# A nanobody against the helical face of a NifU domain

A tyrosine stood out from one helix of the target, beside a stretch of helical surface rich in leucine, alanine and glycine. The target was the NIF system FeS cluster assembly NifU C-terminal domain-containing protein from the Parcubacteria group, and the binder was a 121-residue nanobody. All structures and binding outcomes here were computed, not measured.

Target sequence: MSSAIESALQEIRPYIAQHLGDIEFVKFEGGTVYVRMLGTCTHCPLSQLTLKAGVEALLKERVEGVENVEAI

Starting nanobody: QVQLVETGGGLVQPGGSLRLSCAASGFIDGILLMGWARQVPGKGLEWVSYIYSNGGTYYQDSVKGRFTISRDNAKSTVYLQMNSLKPEDTAVYYCATLRIDYEEPSLDESWGQGTQVTVSS

Predicted starting complex, target first:
């Protein structure tokens, strides 16, 4: 399912860029999408909240089986 | 911009209950989720619970079974029913929304002013 997640991430990047810069898909395990933040705002508290809730919401709309998102 | 108004915080004994309310107004098109984060003393800001526009819910592990989030679509209002409150739940609770703006594009955050919940005997 990683290609579906990567395609969905490509779709949503414009909406999240000002908070997260860019993100890279790492792996999918047990309903959790693991990502790495590549942008300049990797330590912003707001970016972590946006990652958890916003990226989750957008991926859940696009990819069945996604339950949550974590940064590593 | 979305404007958020929280109500319902206060002082309560351990084991007690509170119900938080958050009303959204202004530019509310495209809201993906609404919910609650809290600032616990000695910890950072953390999500407590949120409800997606499609009705799905998220709960932090420490509140599952005790807190219930619900939504009144007609009023653009979400509620957090907090039961079996513990001293560890003491925090400032902030209502928040995430809204998608298809035109910018952007993912826009809005936060309320916060309401204090204190659980102490």
């Amino acid at each position: 399912m990683s290609s579906a997640i990567e395609s969905a991430l490509q779709e949503i990047r414009p909406y999240i860029a000002q908070h997260l810069g860019d993100i890279e898909f790492v792996k999918f395990e047990g309903g959790t999408v693991y990502v790495r933040m590549l942008g300049t705002c990797t330590h912003c508290p707001l970016s972590q909240l946006t990652l958890k809730a916003g990226v989750e919401a957008l991926l859940k709309e696009r990819v069945e089986g996604v339950e949550n998102v974590e940064a590593i | 911009q979305v404007q958020l108004v929280e109500t319902g915080g206060g002082l309560v004994q351990p084991g007690g209950s509170l119900r938080l309310s958050c009303a959204a107004s202004g530019f509310i098109d495209g809201i993906l989720l609404m919910g609650w984060a809290r600032q616990v003393p000695g910890k950072g800001l953390e999500w407590v619970s949120y409800i997606y526009s499609n009705g799905g819910t998220y709960y932090q592990d420490s509140v599952k079974g005790r807190f219930t989030i619900s939504r009144d679509n007609a009023k653009s209002t979400v509620y957090l029913q907090m039961n079996s409150l513990k001293p560890e739940d003491t925090a400032v609770y902030y209502c928040a929304t995430l809204r998608i703006d298809y035109e910018e594009p952007s993912l826009d955050e809005s936060w309320g002013q916060g309401t204090q919940v204190t659980v102490s005997s």

Numbering ran sequentially along each chain, without an antibody scheme. At the start, the binder's CDR3 gathered I100, Y102, P105 and L107 around that tyrosine, target Y15. Binder L33, W47, Y50 and L98 lay against target A53, while the CDR2 tyrosines Y50 and Y52 hydrogen-bonded to target E56. Each variant was made from the running best, initially this design.

## The rim near target E56 and Y15

In the Y52->F variant, the binder's predicted hold on the target was about unchanged. Removing the hydroxyl cost the hydrogen bond to target E56, but the ring still rested on target A57 and K60 and also touched E56. This suggested that the ring did most of the work here. The mutation was not kept.

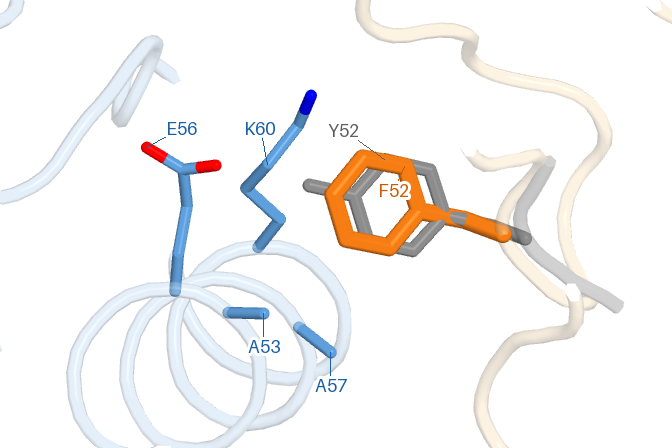
Y52->F beside target A53, E56, A57 and K60, with the old side chain gray, the new one orange and target residues blue. The close-ups each come from a single predicted structure, whose polar contacts are dashed; the text follows the consensus of the predictions, so the two can differ.

P105->R left the nanobody an equally good binder in the prediction. Arginine lay against target P14 and Y15 as proline had, plausibly through the hydrocarbon part of its side chain. Elsewhere, binder W47 and Y50 lost hydrogen bonds and Y52 lost contact with target K60, at no evident net cost. The starting design remained the running best.

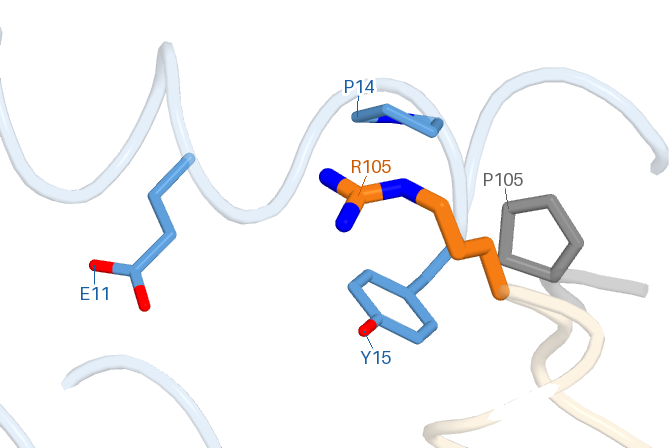
P105->R beside target E11, P14 and Y15.

For Y102->E, the computed interface was likely equal to that of the running best. Glutamate preserved this CDR3 position's contact with target Y15 and added a hydrogen bond to it. An exposed hydrogen bond often gains little because both partners must give up water, which may have applied here. The binder kept Y102.

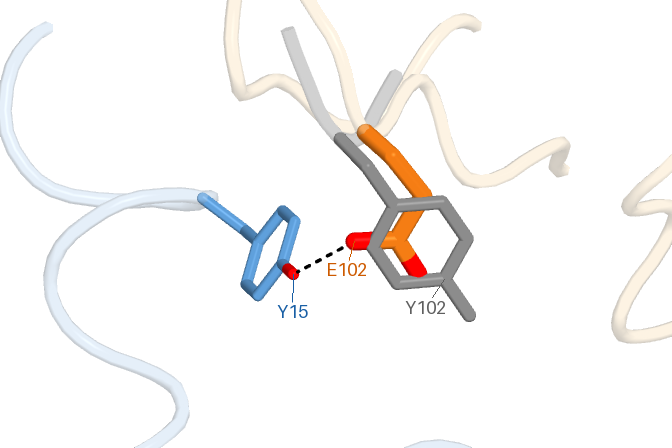
Y102->E beside target Y15.

## CDR1 and the middle of the site

When L32->R, Y52->F and L107->F were introduced together into the running best, predicted binding was weakened. Binder L32 had touched target L58, Y52 had bonded to target E56, and L107 had sat against target Y15 and G54 while its backbone bonded to Y15 and H19. The variant could not be placed reliably, so contacts offered no explanation and no single mutation could be blamed. The combination was dropped.

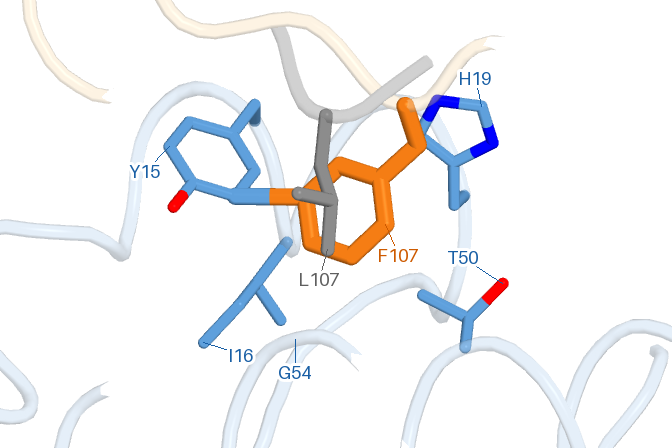
L107->F, one of the three mutations, beside target Y15, I16, H19, T50 and G54.

Modelled binding strength for L32->R alone seemed higher than for the running best. This CDR1 position lost its contact with target L58, and arginine found no stable partner. Elsewhere, binder Y50 gained a hydrogen bond to target K52 and contact with E56, binder I100 reached target L58, and binder L107 lost its backbone bond to target Y15. The benefit may therefore have come indirectly, through a small shift in how the nanobody sat. This variant became the running best.

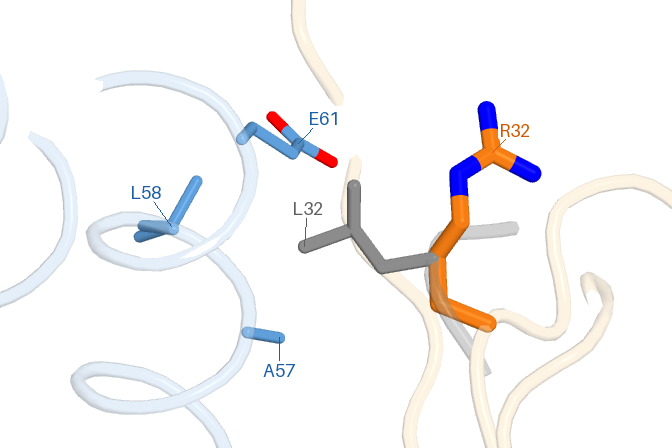
L32->R beside target A57, L58 and E61.

The L33->Q variant was expected to bind far less strongly. Binder L33 had only grazed target A53, yet with glutamine no dependable complex emerged. So light a contact did not explain the loss; perhaps leucine also supported the neighbouring binder loops. L33 stayed.

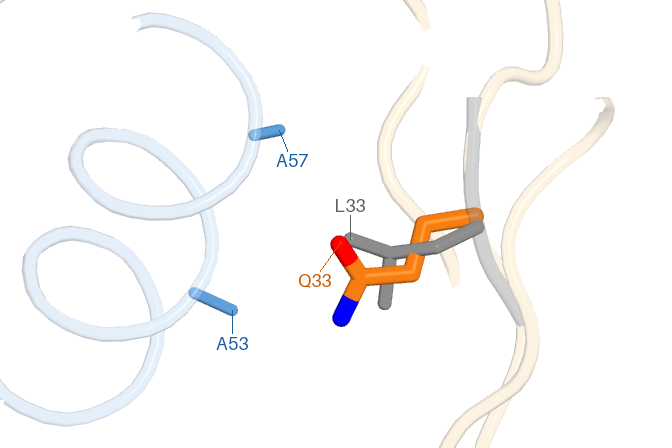
L33->Q, laid onto the earlier design's pose, beside target A53 and A57.

In the L107->Y variant, the binder's predicted hold was much weaker. Leucine had nestled against target Y15 and G54, where glycine's lack of a side chain left room, whereas the variant had no well-defined placement. One plausible cause was the cost of bringing a hydroxyl into largely nonpolar surroundings. The mutation was discarded.

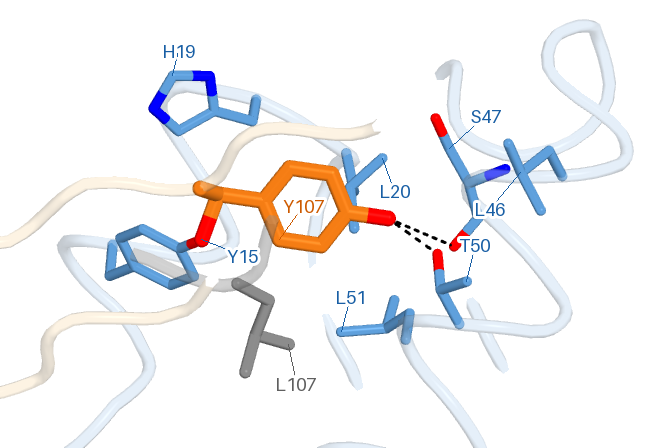
L107->Y beside target Y15, H19, L46, T50 and L51.

L33->F left the nanobody a far weaker binder by computation. Leucine's slight contact with target A53 gave way to an uncertain arrangement of the two proteins. Since both polar glutamine and nonpolar phenylalanine had fared badly, this position seemed to depend on leucine's shape as well as its hydrophobicity. The running best was unchanged.

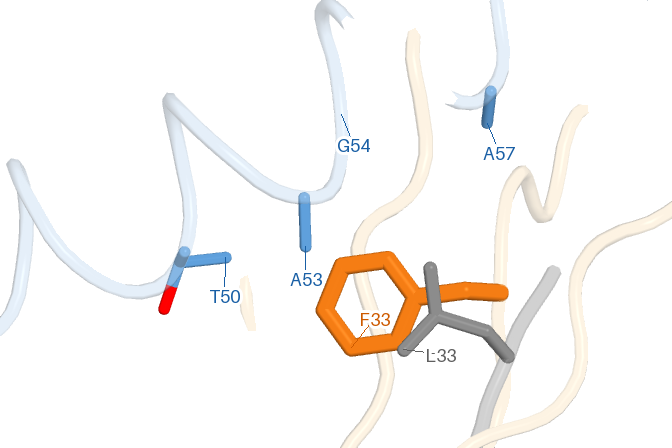
L33->F beside target T50, A53, G54 and A57.

## CDR3 around target Y15

For D101->V, Y102->K and E109->A together, the computed interface was likely on a par with that of the running best. Valine brushed target Y15 as aspartate had. Lysine still touched Y15 but lost the contact and hydrogen bond that binder Y102 had by then formed with target E61. Alanine stayed against target T50 without glutamate's hydrogen bond, and binder L107 regained its backbone bond to target Y15. The effects may have been small or may have cancelled, and none of the mutations was carried forward.

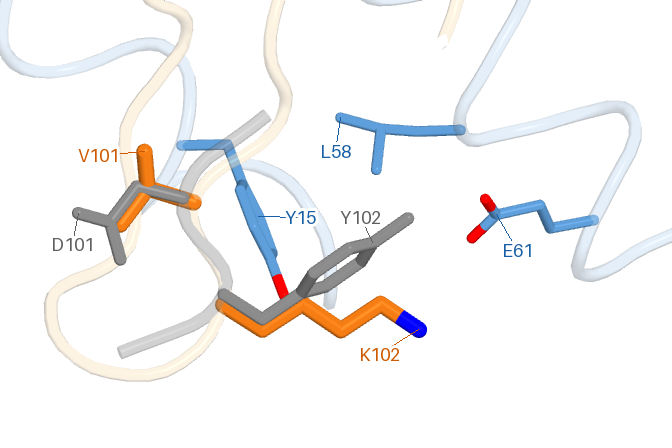
Y102->K and D101->V beside target Y15, L58 and E61.

When L107->D was introduced, predicted binding was greatly weakened. Leucine had covered target Y15 and G54, and the aspartate variant could not be positioned with confidence. A short, charged side chain is costly to remove from water, and this hydrophobic patch probably offered little in return. The mutation was rejected.

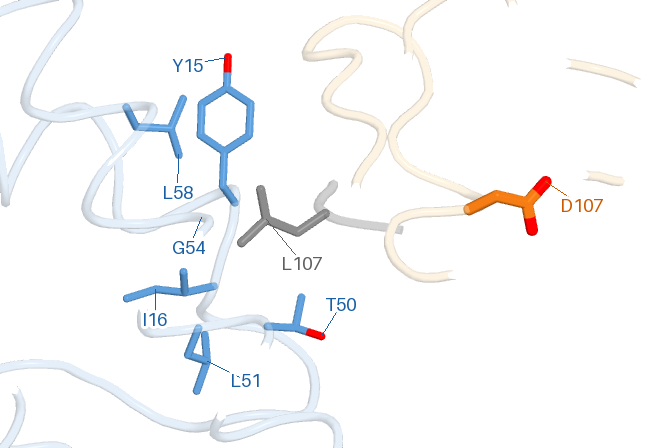
L107->D, laid onto the earlier design's pose, beside target Y15, L51, G54 and L58.

Modelled binding strength for the P105->D variant seemed lower than for the running best. Proline had leaned on target P14 and Y15, while aspartate's contacts could not be established. Because arginine had been tolerated, proline's rigidity was probably not essential; more likely, aspartate offered too little nonpolar surface to those two rings, or an unsuitable charge. It was not adopted.

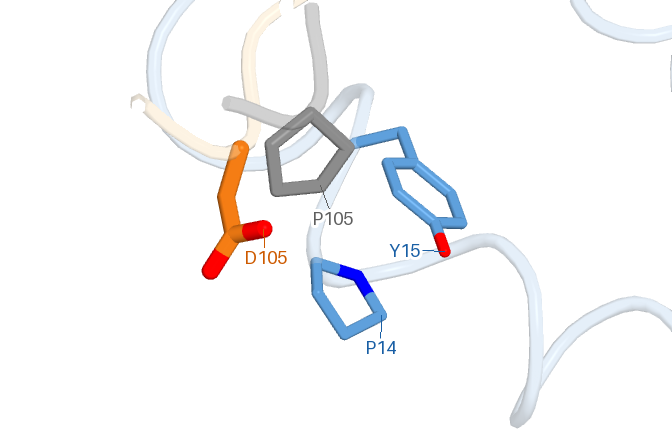
P105->D beside target P14 and Y15.

## The loops along the helix bearing target A53

The variant combining L33->R, Y52->H and L107->T was expected to bind far less strongly. Before mutation, binder L33 had skimmed target A53, Y52 had engaged target E56, A57 and K60, and L107 had met target Y15 and G54. Afterwards there was no trustworthy complex to inspect. Replacing two leucines with polar residues echoed the earlier losses at those positions, although the individual effects could not be separated. All three were set aside.

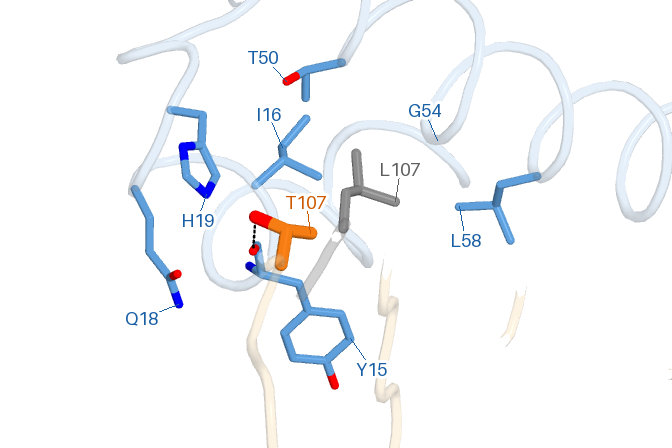
L107->T, one of the three mutations, beside target Y15, H19, T50, G54 and L58.

In the variant with Y52->E, L98->N and Y102->R, the predicted hold was much weaker. Binder Y52 had bonded to target E56, L98 had covered target A53, and Y102 had touched target Y15 and bonded to E61. The new geometry was unresolved. Glutamate might have repelled target E56, and asparagine might have suited A53 poorly, but neither was tested alone. The running best stood.

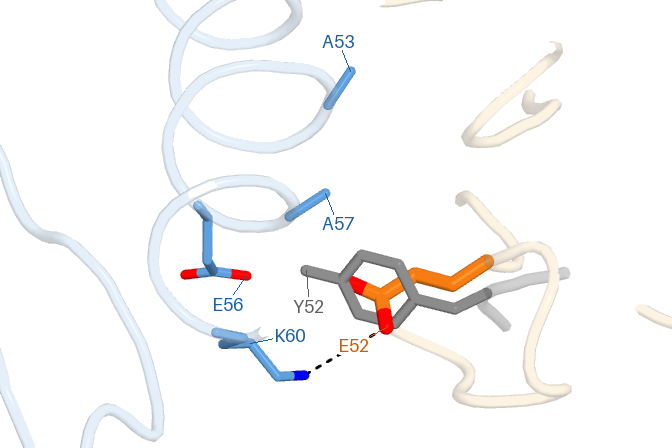
Y52->E, one of the three mutations, beside target A53, E56, A57 and K60.

Y50->W made the nanobody a far weaker binder in the prediction. This CDR2 tyrosine had lain on target A53 and E56 and hydrogen-bonded to both K52 and E56; with tryptophan, no clear binding mode appeared. A hydroxyl can both donate and accept hydrogen bonds, whereas the indole nitrogen only donates. The larger ring may also have been crowded. Y50 was retained.

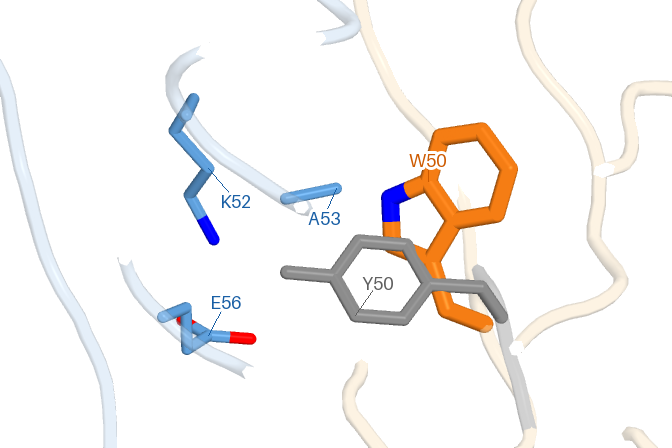
Y50->W, laid onto the earlier design's pose, beside target K52, A53 and E56.

## CDR3 between the target's helices

For L107->R, the computed interface was likely far worse than that of the running best. No reliable contacts replaced leucine's with target Y15 and G54. Both charges had now been disfavoured at this position, pointing to a dislike of polar groups in general. The variant was dropped.

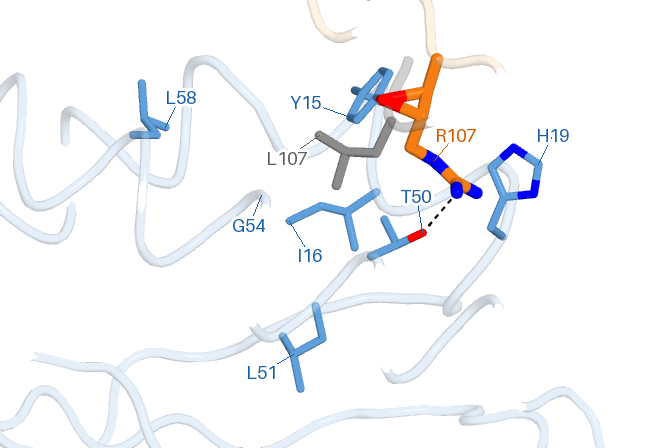
L107->R beside target Y15, H19, L51, G54 and L58.

When I100->R was introduced, modelled binding was sharply weakened. Isoleucine had bridged target Y15 and L58, and the variant's position on the target was uncertain. Arginine probably brought charge and extra length into a spot suited to a compact hydrophobic group. I100 remained.

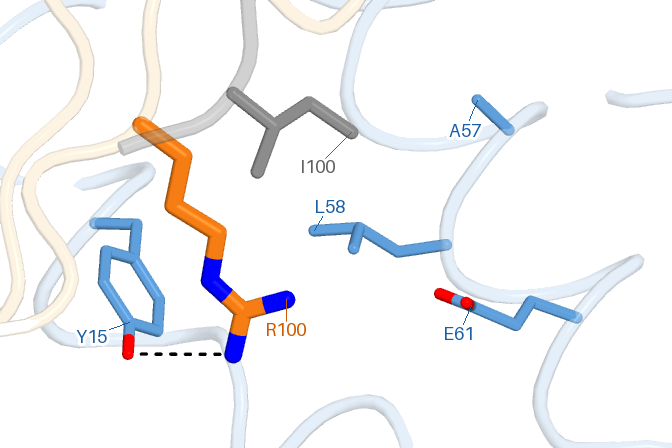
I100->R beside target Y15, A57, L58 and E61.

Predicted binding strength for the E109->S variant seemed far higher than for the running best. Serine touched and hydrogen-bonded to target T50 just as glutamate had, and binder Y102 lost contact with target Y15, so the contacts alone did not explain the gain. Serine may have supplied the bond without holding a large, charged group against a leucine-rich surface. Alanine, unable to make that bond, had brought no gain, though only in combination with other mutations. The serine variant became the running best.

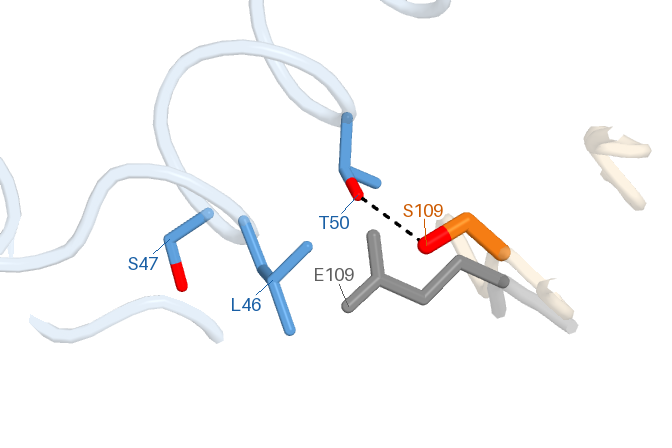
E109->S beside target L46, S47 and T50.

The variant with E104->K, P105->R and L107->F probably bound more strongly, according to the prediction. Binder E104 had lacked a steady partner, whereas K104 bonded through its backbone to target Q18. R105 did likewise and preserved proline's contacts with target P14 and Y15. F107 gave up the backbone bonds that leucine had been making to target Q18 and H19, but kept Y15 and G54 and also reached L51, V55 and L58. Nearby, binder Y102 gained target L58 and binder I100 lost target Y15.

Fuller coverage of the hydrophobic groove, without tyrosine's hydroxyl, was an attractive explanation. However, no variant isolated L107->F, and it had earlier belonged to a combination predicted to bind worse. The credit went to the three mutations together, and all were kept.

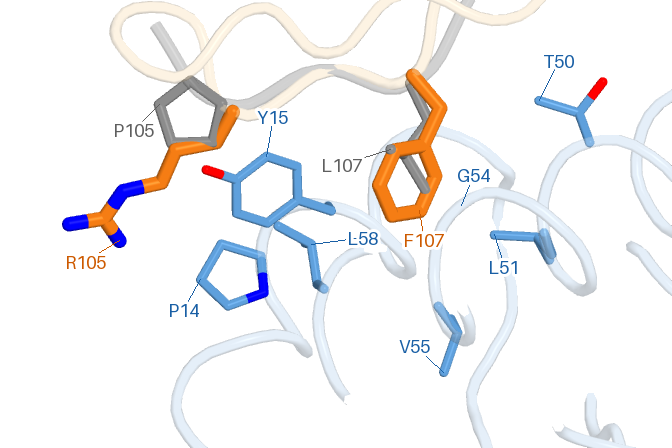
L107->F and P105->R beside target P14, Y15, L51, G54, V55 and L58.

## The whole interface

The best design carried L32->R, E104->K, P105->R, L107->F and E109->S. It was predicted to bind far better than the start, with a confidently modelled interface. In this complex, binder R32 formed a salt bridge with target E61 and a hydrogen bond to the backbone of target A57.

Final nanobody: QVQLVETGGGLVQPGGSLRLSCAASGFIDGIRLMGWARQVPGKGLEWVSYIYSNGGTYYQDSVKGRFTISRDNAKSTVYLQMNSLKPEDTAVYYCATLRIDYEKRSFDSSWGQGTQVTVSS

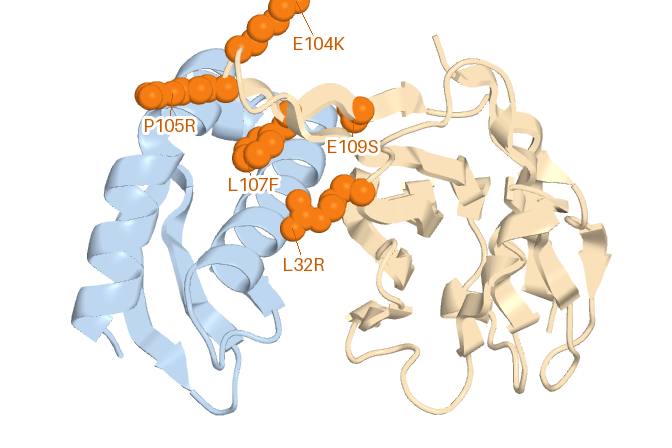
The final complex, with the target pale blue, the binder pale orange and side chains that differ from the start as orange spheres.

The predictions favoured a nonpolar centre: leucine or, in the final combination, phenylalanine at binder position 107 against target Y15 and G54, with binder I100 on target L58 and binder L98 on target A53. Framework residues L45, W47 and W111 extended this cover around target L46 and L49, although they were never varied. Around that centre, the favoured binder residues were tyrosine at 50 for target K52 and E56, a small, neutral serine at 109 for target T50, arginine at 32 near target E61, and leucine at 33 despite its scant contact.

The binder's rim allowed more freedom, accepting phenylalanine at 52, glutamate at 102 and arginine at 105. The choices to avoid, by these predictions, were polar or charged groups at 107, including tyrosine, along with arginine at 100, tryptophan at 50, aspartate at 105, and glutamine or phenylalanine at 33.